Biochemist: The target is bacterial nitrogen regulatory protein P-II.

Target sequence: MKEVKAYLKKHKVDAVVFALSKITALTGLSVVEVKGFGRGRGKTAGARIGAFEERLFDAPSIKLEVVCRDELVEEIISTIVAHAHTGLRSDGKIYVSHVENAVRISTGERGEDAV

Starting nanobody, numbered sequentially like the target: QVQLQESGGGLVQPGGSLRLSCAASGFYFRIANMYWVRQAPEKGLEWVSTIQGILGDTYYKDSVKGRFTVSRDNAKNTLYLQMNSLKPEDAAQYYCAKGGNGIYFGGGPPKDIEYRGQGTQVTVSS

Folding the sequences together gives this model.
């Protein structure tokens, strides 16, 4: 099992979710509004400057999470990229991680049957 | 702070209509699955309707299907329930409810309710 995490610009979230909803093996996803996604060069250690805070970034502000079977990962990634891409900076990022186990609380189902 | 405020309840005759509203604040309304649930005095909490975040699909308990219509205005952060052909068995305290951080493909009763309002009373008199 895998977890796919995507950090998206707010105005792209509708298109991404709509496209993902067409993947019939996918049962759902999680979406959370997040703050503060600025990665200006040279800002990893220092205090932020005011002009940088104002309007320097159209930063991703939506975190999308999907847990899926391994065989769906590439389709999910490709779908997100196709619908979130602008070609500009700060289009977002996708991280993929291994999920060791899952449990459906209502039924006690484990593993891929809990997804 | 998440806040949900229901309004529009009241007393109607059987066959009458009411429109409930729920003003929402303190969260990104557009992405949230929203629910109407109700509670009559001698009954537990009963799911009435779902409207999905983003996708906008709607789902209804069988007993209200065709009579009730859920809708949302994302620009106004407002959830609505249009109730037509009201019956005595529809009399209840109606609550607006917010789901968790999940968007579930497919409808039906809420899998998680994080918040609900204080409710608005619907009374159907003979």
């Amino acid at each position: 099992m895998k977890e796919v995490k995507a950090y998206l610009k707010k105005h792209k979230v509708d298109a991404v979710v709509f496209a993902l909803s067409k993947i019939t093996a996918l049962t759902g996803l999680s979406v959370v509004e997040v703050k503060g996604f600025g990665r200006g060069r040279g800002k990893t250690a220092g205090a932020r400057i005011g002009a940088f805070e104002e309007r320097l970034f159209d930063a991703p502000s939506i975190k999308l999470e999907v847990v899926c079977r391994d065989e769906l990962v590439e389709e999910i990634i490709s779908t997100i990229v196709a619908h979130a891409h602008t070609g500009l900076r700060s289009d977002g990022k996708i991280y993929v991680s291994h999920v060791e186990n899952a449990v459906r609380i209502s039924t006690g189902e484990r593993g891929e049957d809990a997804v | 702070q998440v806040q949900l405020q229901e309004s529009g309840g009241g007393l109607v005759q059987p066959g009458g209509s009411l429109r409930l509203s729920c003003a929402a604040s303190g969260f990104y309304f557009r992405i949230a699955n929203m629910y109407w649930v109700r509670q009559a005095p001698e009954k537990g909490l009963e799911w009435v309707s779902t409207i999905q975040g983003i996708l906008g699909d709607t789902y209804y308990k069988d007993s209200v299907k065709g009579r009730f219509t859920v809708s949302r205005d994302n620009a106004k952060n407002t959830l609505y329930l249009q109730m037509n052909s009201l019956k005595p068995e529809d009399a209840a305290q109606y609550y607006c409810a917010k789901g968790g951080n999940g968007i579930y493909f497919g409808g039906g009763p809420p899998k998680d309710i994080e918040y609900r309002g204080q409710g608005t009373q619907v009374t159907v008199s003979s």

Structural biologist: Every structure and binding effect here is computed, not measured.

Biochemist: If we introduce p.Phe105Asn in CDR3, should we expect the binder to improve?

Structural biologist: No, expect a decline. Phe105 lies against target Leu20, Ser21 and the stretch from Leu26 to Leu29, with a backbone hydrogen bond to Thr27. The mutant cannot be placed reliably, so its contacts are unknown, but a small amide probably cannot replace the ring's packing.

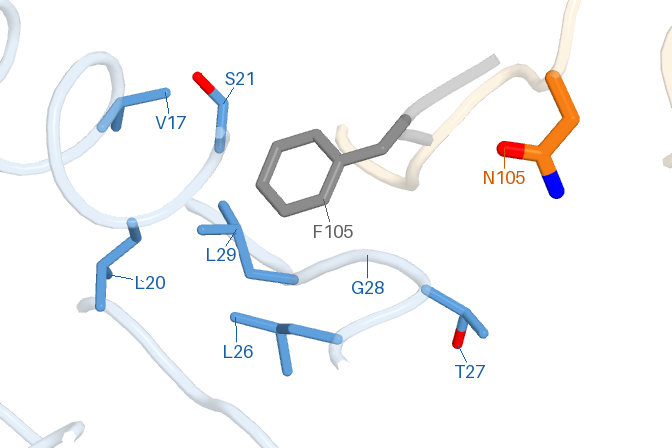
The p.Phe105Asn mutant is overlaid on the earlier pose, with the old side chain gray, the new one orange, and target residues including Leu20, Leu26 and Leu29 blue. These views use one predicted model apiece and draw its polar contacts as dashes; the text follows the consensus of the predictions, so the two can differ.

Biochemist: I need a binder at least as good as the template, our best design so far. Does p.Ile54Trp in CDR2 clear that bar?

Structural biologist: No, it is predicted to fall short. Ile54 rests on the target helix at Val13, Asp14 and Val17. Tryptophan may be too bulky there, though the mutant has no dependable pose to confirm that.

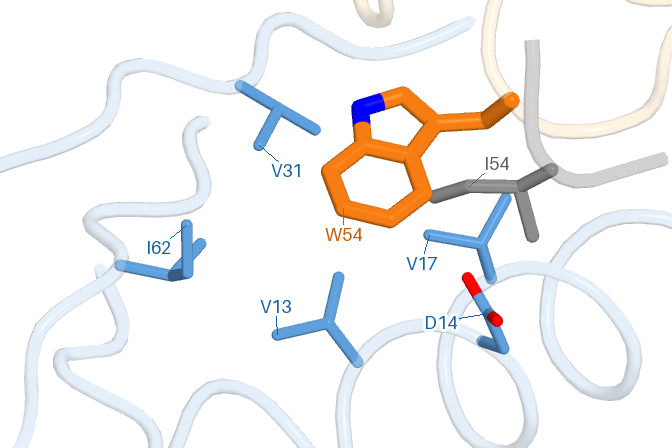
Substitution p.Ile54Trp is shown with target Val13, Asp14, Val17, Val31 and Ile62.

Biochemist: Tell me if p.Gly102Arg in CDR3 compromises binding.

Structural biologist: It doesn't; it strengthens predicted binding. Glycine only grazes target Leu29 and Ser30, whereas arginine hydrogen-bonds to target Thr27 and lies against Gly28. Its length and polar tip probably let it engage surface that glycine cannot reach. This mutant becomes the template.

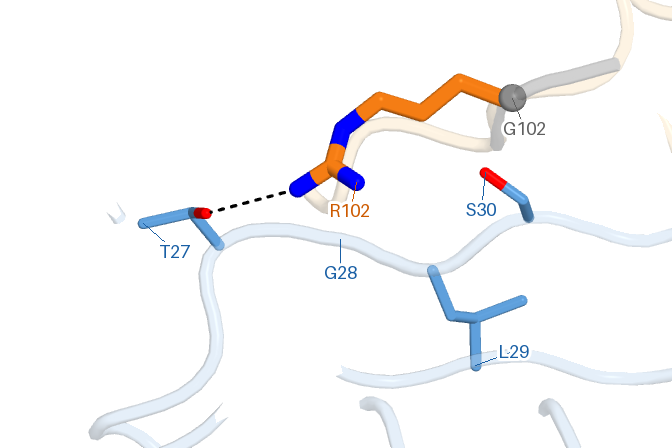
Substitution p.Gly102Arg is shown with target Thr27 through Ser30.

Biochemist: Should we expect an improvement from p.Gly56Asp in CDR2?

Structural biologist: Yes, improvement is expected. Neither residue keeps a consistent contact with the target, so the contacts don't explain the gain. Asp56 joins Arg102 in the template.

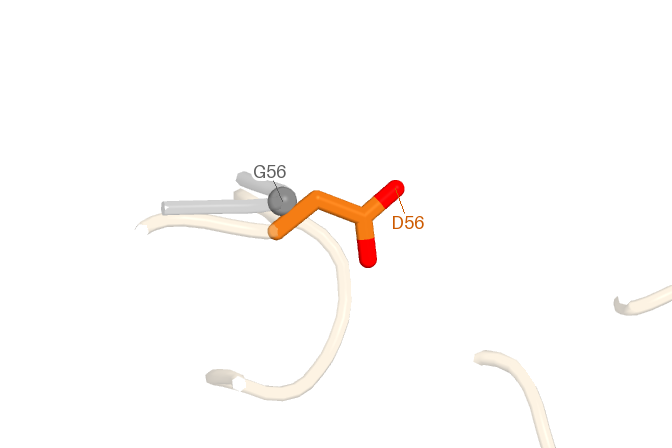
Substitution p.Gly56Asp is shown with no target residue near enough to draw.

Biochemist: Is the CDR3 mutant p.Glu114Asp at least as good as that template?

Structural biologist: Yes, it roughly matches it in the predictions. The side chain shortens but keeps its charge, and neither version steadily touches the target. The template retains Glu114.

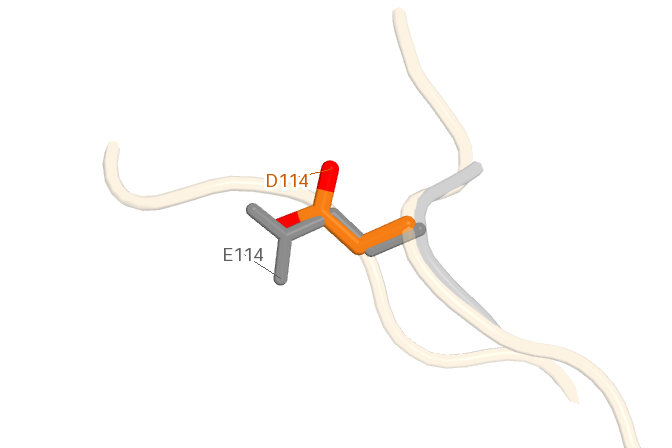
Substitution p.Glu114Asp is shown without nearby target residues.

Biochemist: Does p.Tyr28Gln in CDR1 compromise binding?

Structural biologist: Yes, predicted binding suffers. Tyr28 lies against target Lys10, Glu33 and Ile62. Glutamine touches and hydrogen-bonds to Glu33, including its backbone, but gives up Lys10 and Ile62. Binder Leu55 also loses target Ser21. The new hydrogen bonds apparently don't repay the loss of the ring's broad coverage.

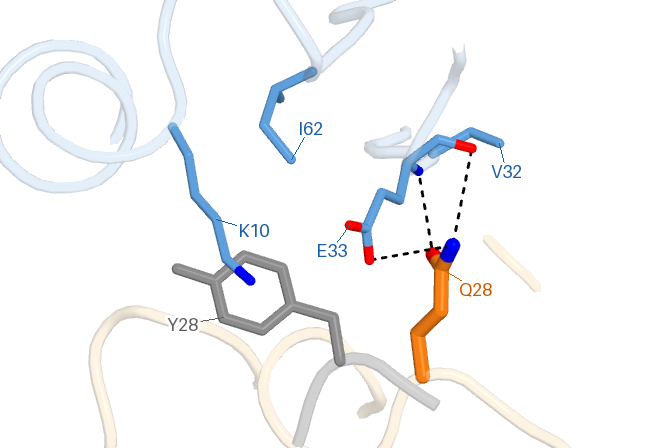
Substitution p.Tyr28Gln is shown with target Lys10, Val32, Glu33 and Ile62.

Biochemist: If we introduce p.Ile54His, should the binder improve?

Structural biologist: No, expect a large decline. In the template, Ile54 touches target Val13, Asp14, Val17 and Val31. Histidine keeps Val13 and Asp14, adding a hydrogen bond to the latter, but loses Val17 and Val31. Binder Ile31 also parts from target Val32, and binder Leu55 from target Ser21. A polar ring seems poorly suited to these valines.

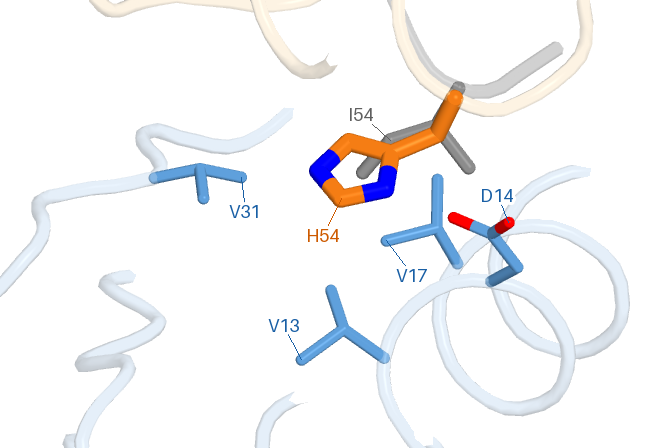
Substitution p.Ile54His is shown with target Val13, Asp14, Val17 and Val31.

Biochemist: Does p.Ile103Val in CDR3 clear the template's bar?

Structural biologist: No, it is predicted to fall short. Both residues nestle against target Leu29 and share a backbone hydrogen bond with it, so local contacts don't explain the decline. Binder Leu55 does lose target Ser21, which may mean the smaller side chain shifts how the nanobody sits.

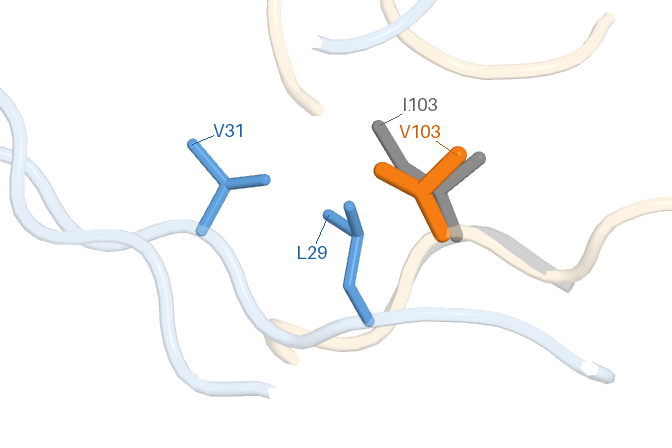
Substitution p.Ile103Val is shown with target Leu29 and Val31.

Biochemist: Tell me if p.Leu55Ile in CDR2 compromises binding.

Structural biologist: Yes, modelled binding is compromised. Leu55 spans Val17, Phe18 and Ser21 on the target helix, while isoleucine reaches only Val17. Both are hydrophobic and equal in size, so branching closer to the backbone is the likely problem.

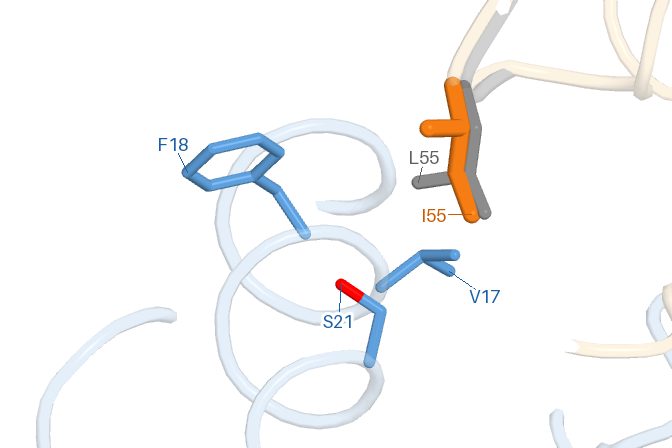
Substitution p.Leu55Ile is shown with target Val17, Phe18 and Ser21.

Biochemist: Would p.Leu55Lys improve the binder?

Structural biologist: No, expect a decline. Lysine keeps target Phe18 but loses Val17 and Ser21, although binder Ile103 picks up target Val31. A flexible, charged chain probably covers this largely nonpolar patch less well than leucine does.

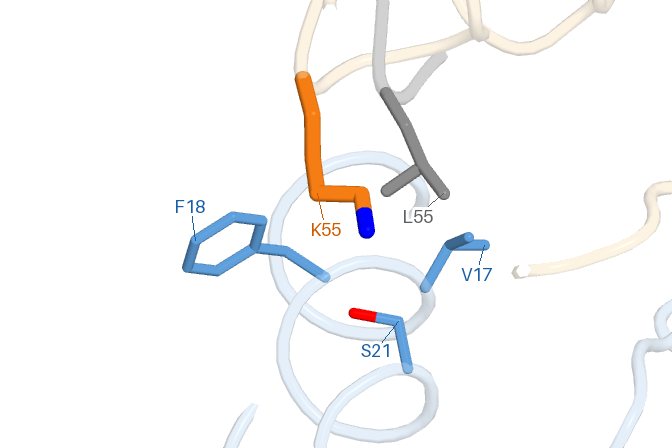
Substitution p.Leu55Lys is shown with target Val17, Phe18 and Ser21.

Biochemist: I need to at least match the template. Does p.Phe105Ser manage that?

Structural biologist: No, it is predicted to fall far short. Serine preserves the backbone hydrogen bond with target Thr27 and adds a bond to that residue's backbone. However, it touches only Thr27, abandoning target Leu20, Ser21, Leu26, Gly28 and Leu29. That suggests burying the leucines is the ring's main contribution.

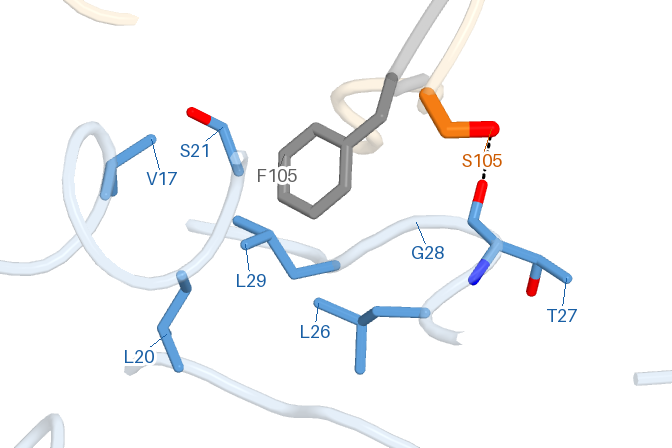
Substitution p.Phe105Ser is shown with target residues including Leu20, Leu26, Thr27 and Leu29.

Biochemist: Does the reversion p.Arg102Gly compromise binding?

Structural biologist: Yes, computed binding weakens. The hydrogen bond to target Thr27 and the contact with Gly28 vanish, leaving glycine skimming Leu29 and Ser30. Binder Ile103 gains target Val31, apparently without compensating. Arg102 stays.

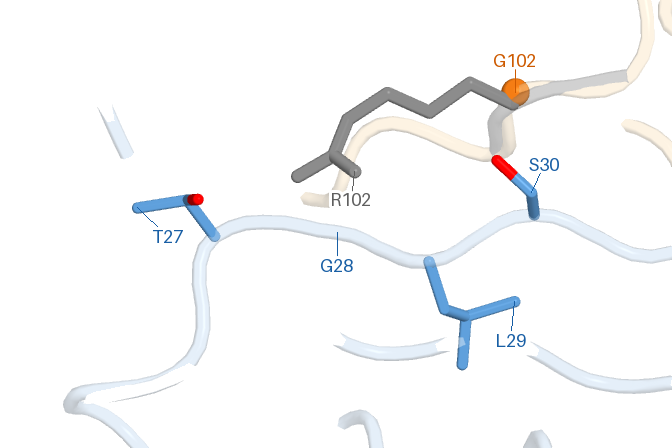
Substitution p.Arg102Gly is shown with target Thr27 through Ser30.

Biochemist: If we introduce p.Ile54Pro, should we expect a gain?

Structural biologist: No, expect a decline. Proline holds target Val17 but loses Val13, Asp14 and Val31. Binder Leu55 trades target Ser21 for Asp14, and binder Ile103 gains target Val31. Proline's compact ring probably covers too little, and it may also reshape the loop.

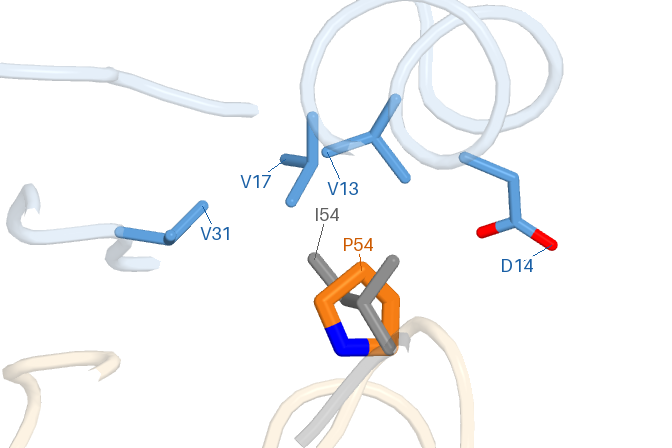
Substitution p.Ile54Pro is shown with target Val13, Asp14, Val17 and Val31.

Biochemist: Does p.Gly108Pro in CDR3 measure up to the template?

Structural biologist: Yes, and it is predicted to surpass it. Neither residue has a lasting target contact, and binder Asn101 loses its packing against target Val32, so contacts don't account for the gain. Proline might stiffen CDR3 in a useful shape, but that is conjecture. Pro108 enters the template.

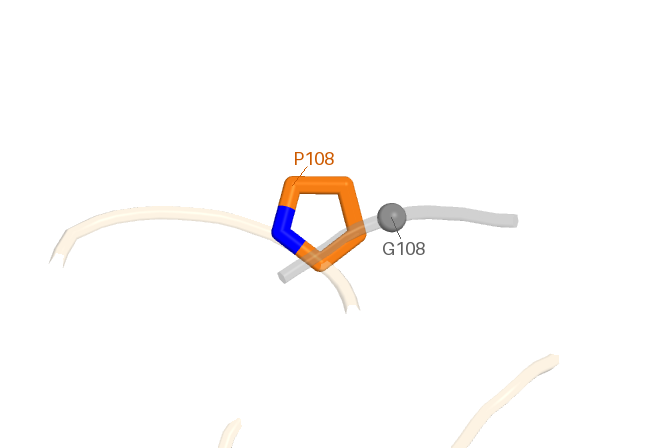
Substitution p.Gly108Pro is shown with no target residue near enough to draw.

Biochemist: Tell me if p.Phe105Gln compromises binding.

Structural biologist: Yes, binding is predicted to weaken. Glutamine hydrogen-bonds to the backbones of target Ser21, Ile23 and Leu26 and keeps the backbone bond with Thr27, while binder Ile103 gains target Val17. Yet glutamine's packing shrinks to Thr27 alone. As with serine, polar bonds seem a poor exchange for covering the target's leucines.

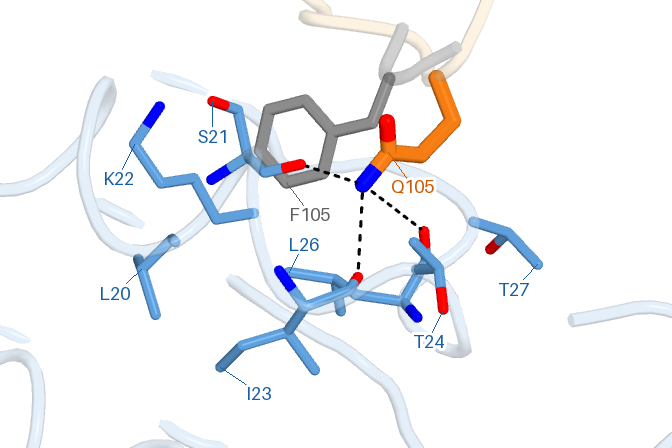
Substitution p.Phe105Gln is shown with target residues including Ser21, Ile23, Leu26 and Thr27.

Biochemist: With Pro108 in place, should we expect p.Glu114Asp to improve the binder?

Structural biologist: No, expect no meaningful change. Again, neither acidic side chain settles against the target, and the template keeps Glu114.

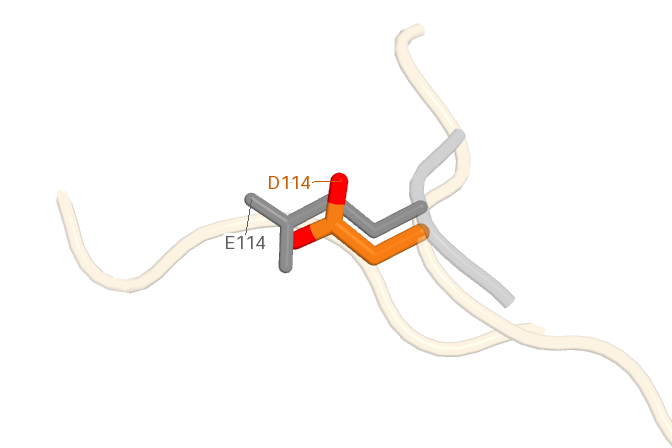
Substitution p.Glu114Asp is shown without nearby target residues.

Biochemist: And does p.Arg102Gly clear the bar on this template?

Structural biologist: No, it falls short in the predictions. Arg102 now lies against target Leu29 as well as Gly28, and still hydrogen-bonds to Thr27. Glycine merely brushes Leu29 and Ser30, so the arginine's reach appears to matter here too.

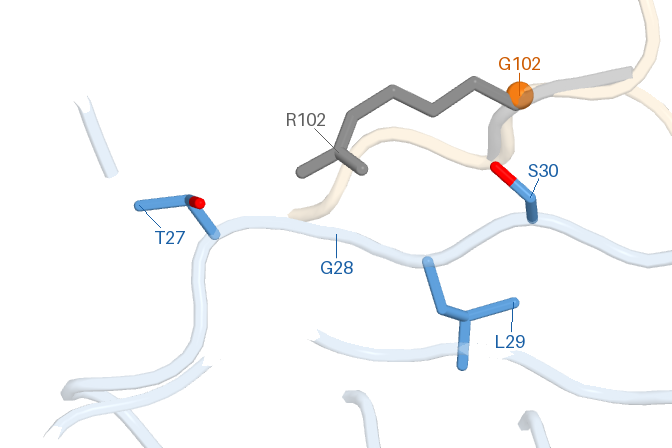
Substitution p.Arg102Gly is shown with target Thr27, Gly28, Leu29 and Ser30.

Biochemist: Which design is best overall?

Structural biologist: The one carrying p.Gly56Asp, p.Gly102Arg and p.Gly108Pro. It is predicted to bind far better than the starting nanobody, with moderate confidence in the modelled interface.

Its sequence: QVQLQESGGGLVQPGGSLRLSCAASGFYFRIANMYWVRQAPEKGLEWVSTIQGILDDTYYKDSVKGRFTVSRDNAKNTLYLQMNSLKPEDAAQYYCAKGGNRIYFGGPPPKDIEYRGQGTQVTVSS

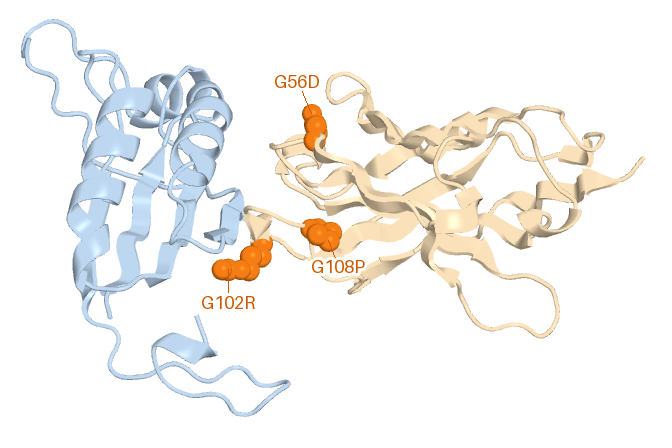
The whole final complex is shown with the target pale blue, the binder pale orange, and the side chains from p.Gly56Asp, p.Gly102Arg and p.Gly108Pro as orange spheres.

Biochemist: So what does this target want from a binder?

Structural biologist: The predictions favor well-fitted hydrophobic side chains alongside backbone pairing. In CDR3, Asn101, Ile103 and Phe105 make backbone hydrogen bonds with target Val31, Leu29 and Thr27, respectively. Binder position 105 favors phenylalanine's large nonpolar ring over the target's leucines, 103 prefers isoleucine to valine, and 102 favors an arginine reaching target Thr27.

Against the target helix, the favored binder residues are Ile54 and Leu55, where shape seems to count as well as hydrophobicity. In CDR1, aromatic Tyr28 is preferred to glutamine. Binder Arg30 forms a salt bridge with target Asp14, and binder Ile31 touches target Val31 and Val32, though no mutant tests either. Asp56 and Pro108 are favored in the binder without steady target contact, while its position 114 accepts either acid.

The predictions argue against trading broad packing for extra hydrogen bonds, returning binder position 102 to glycine, putting tryptophan, histidine or proline at 54, or changing the branching or charge at 55.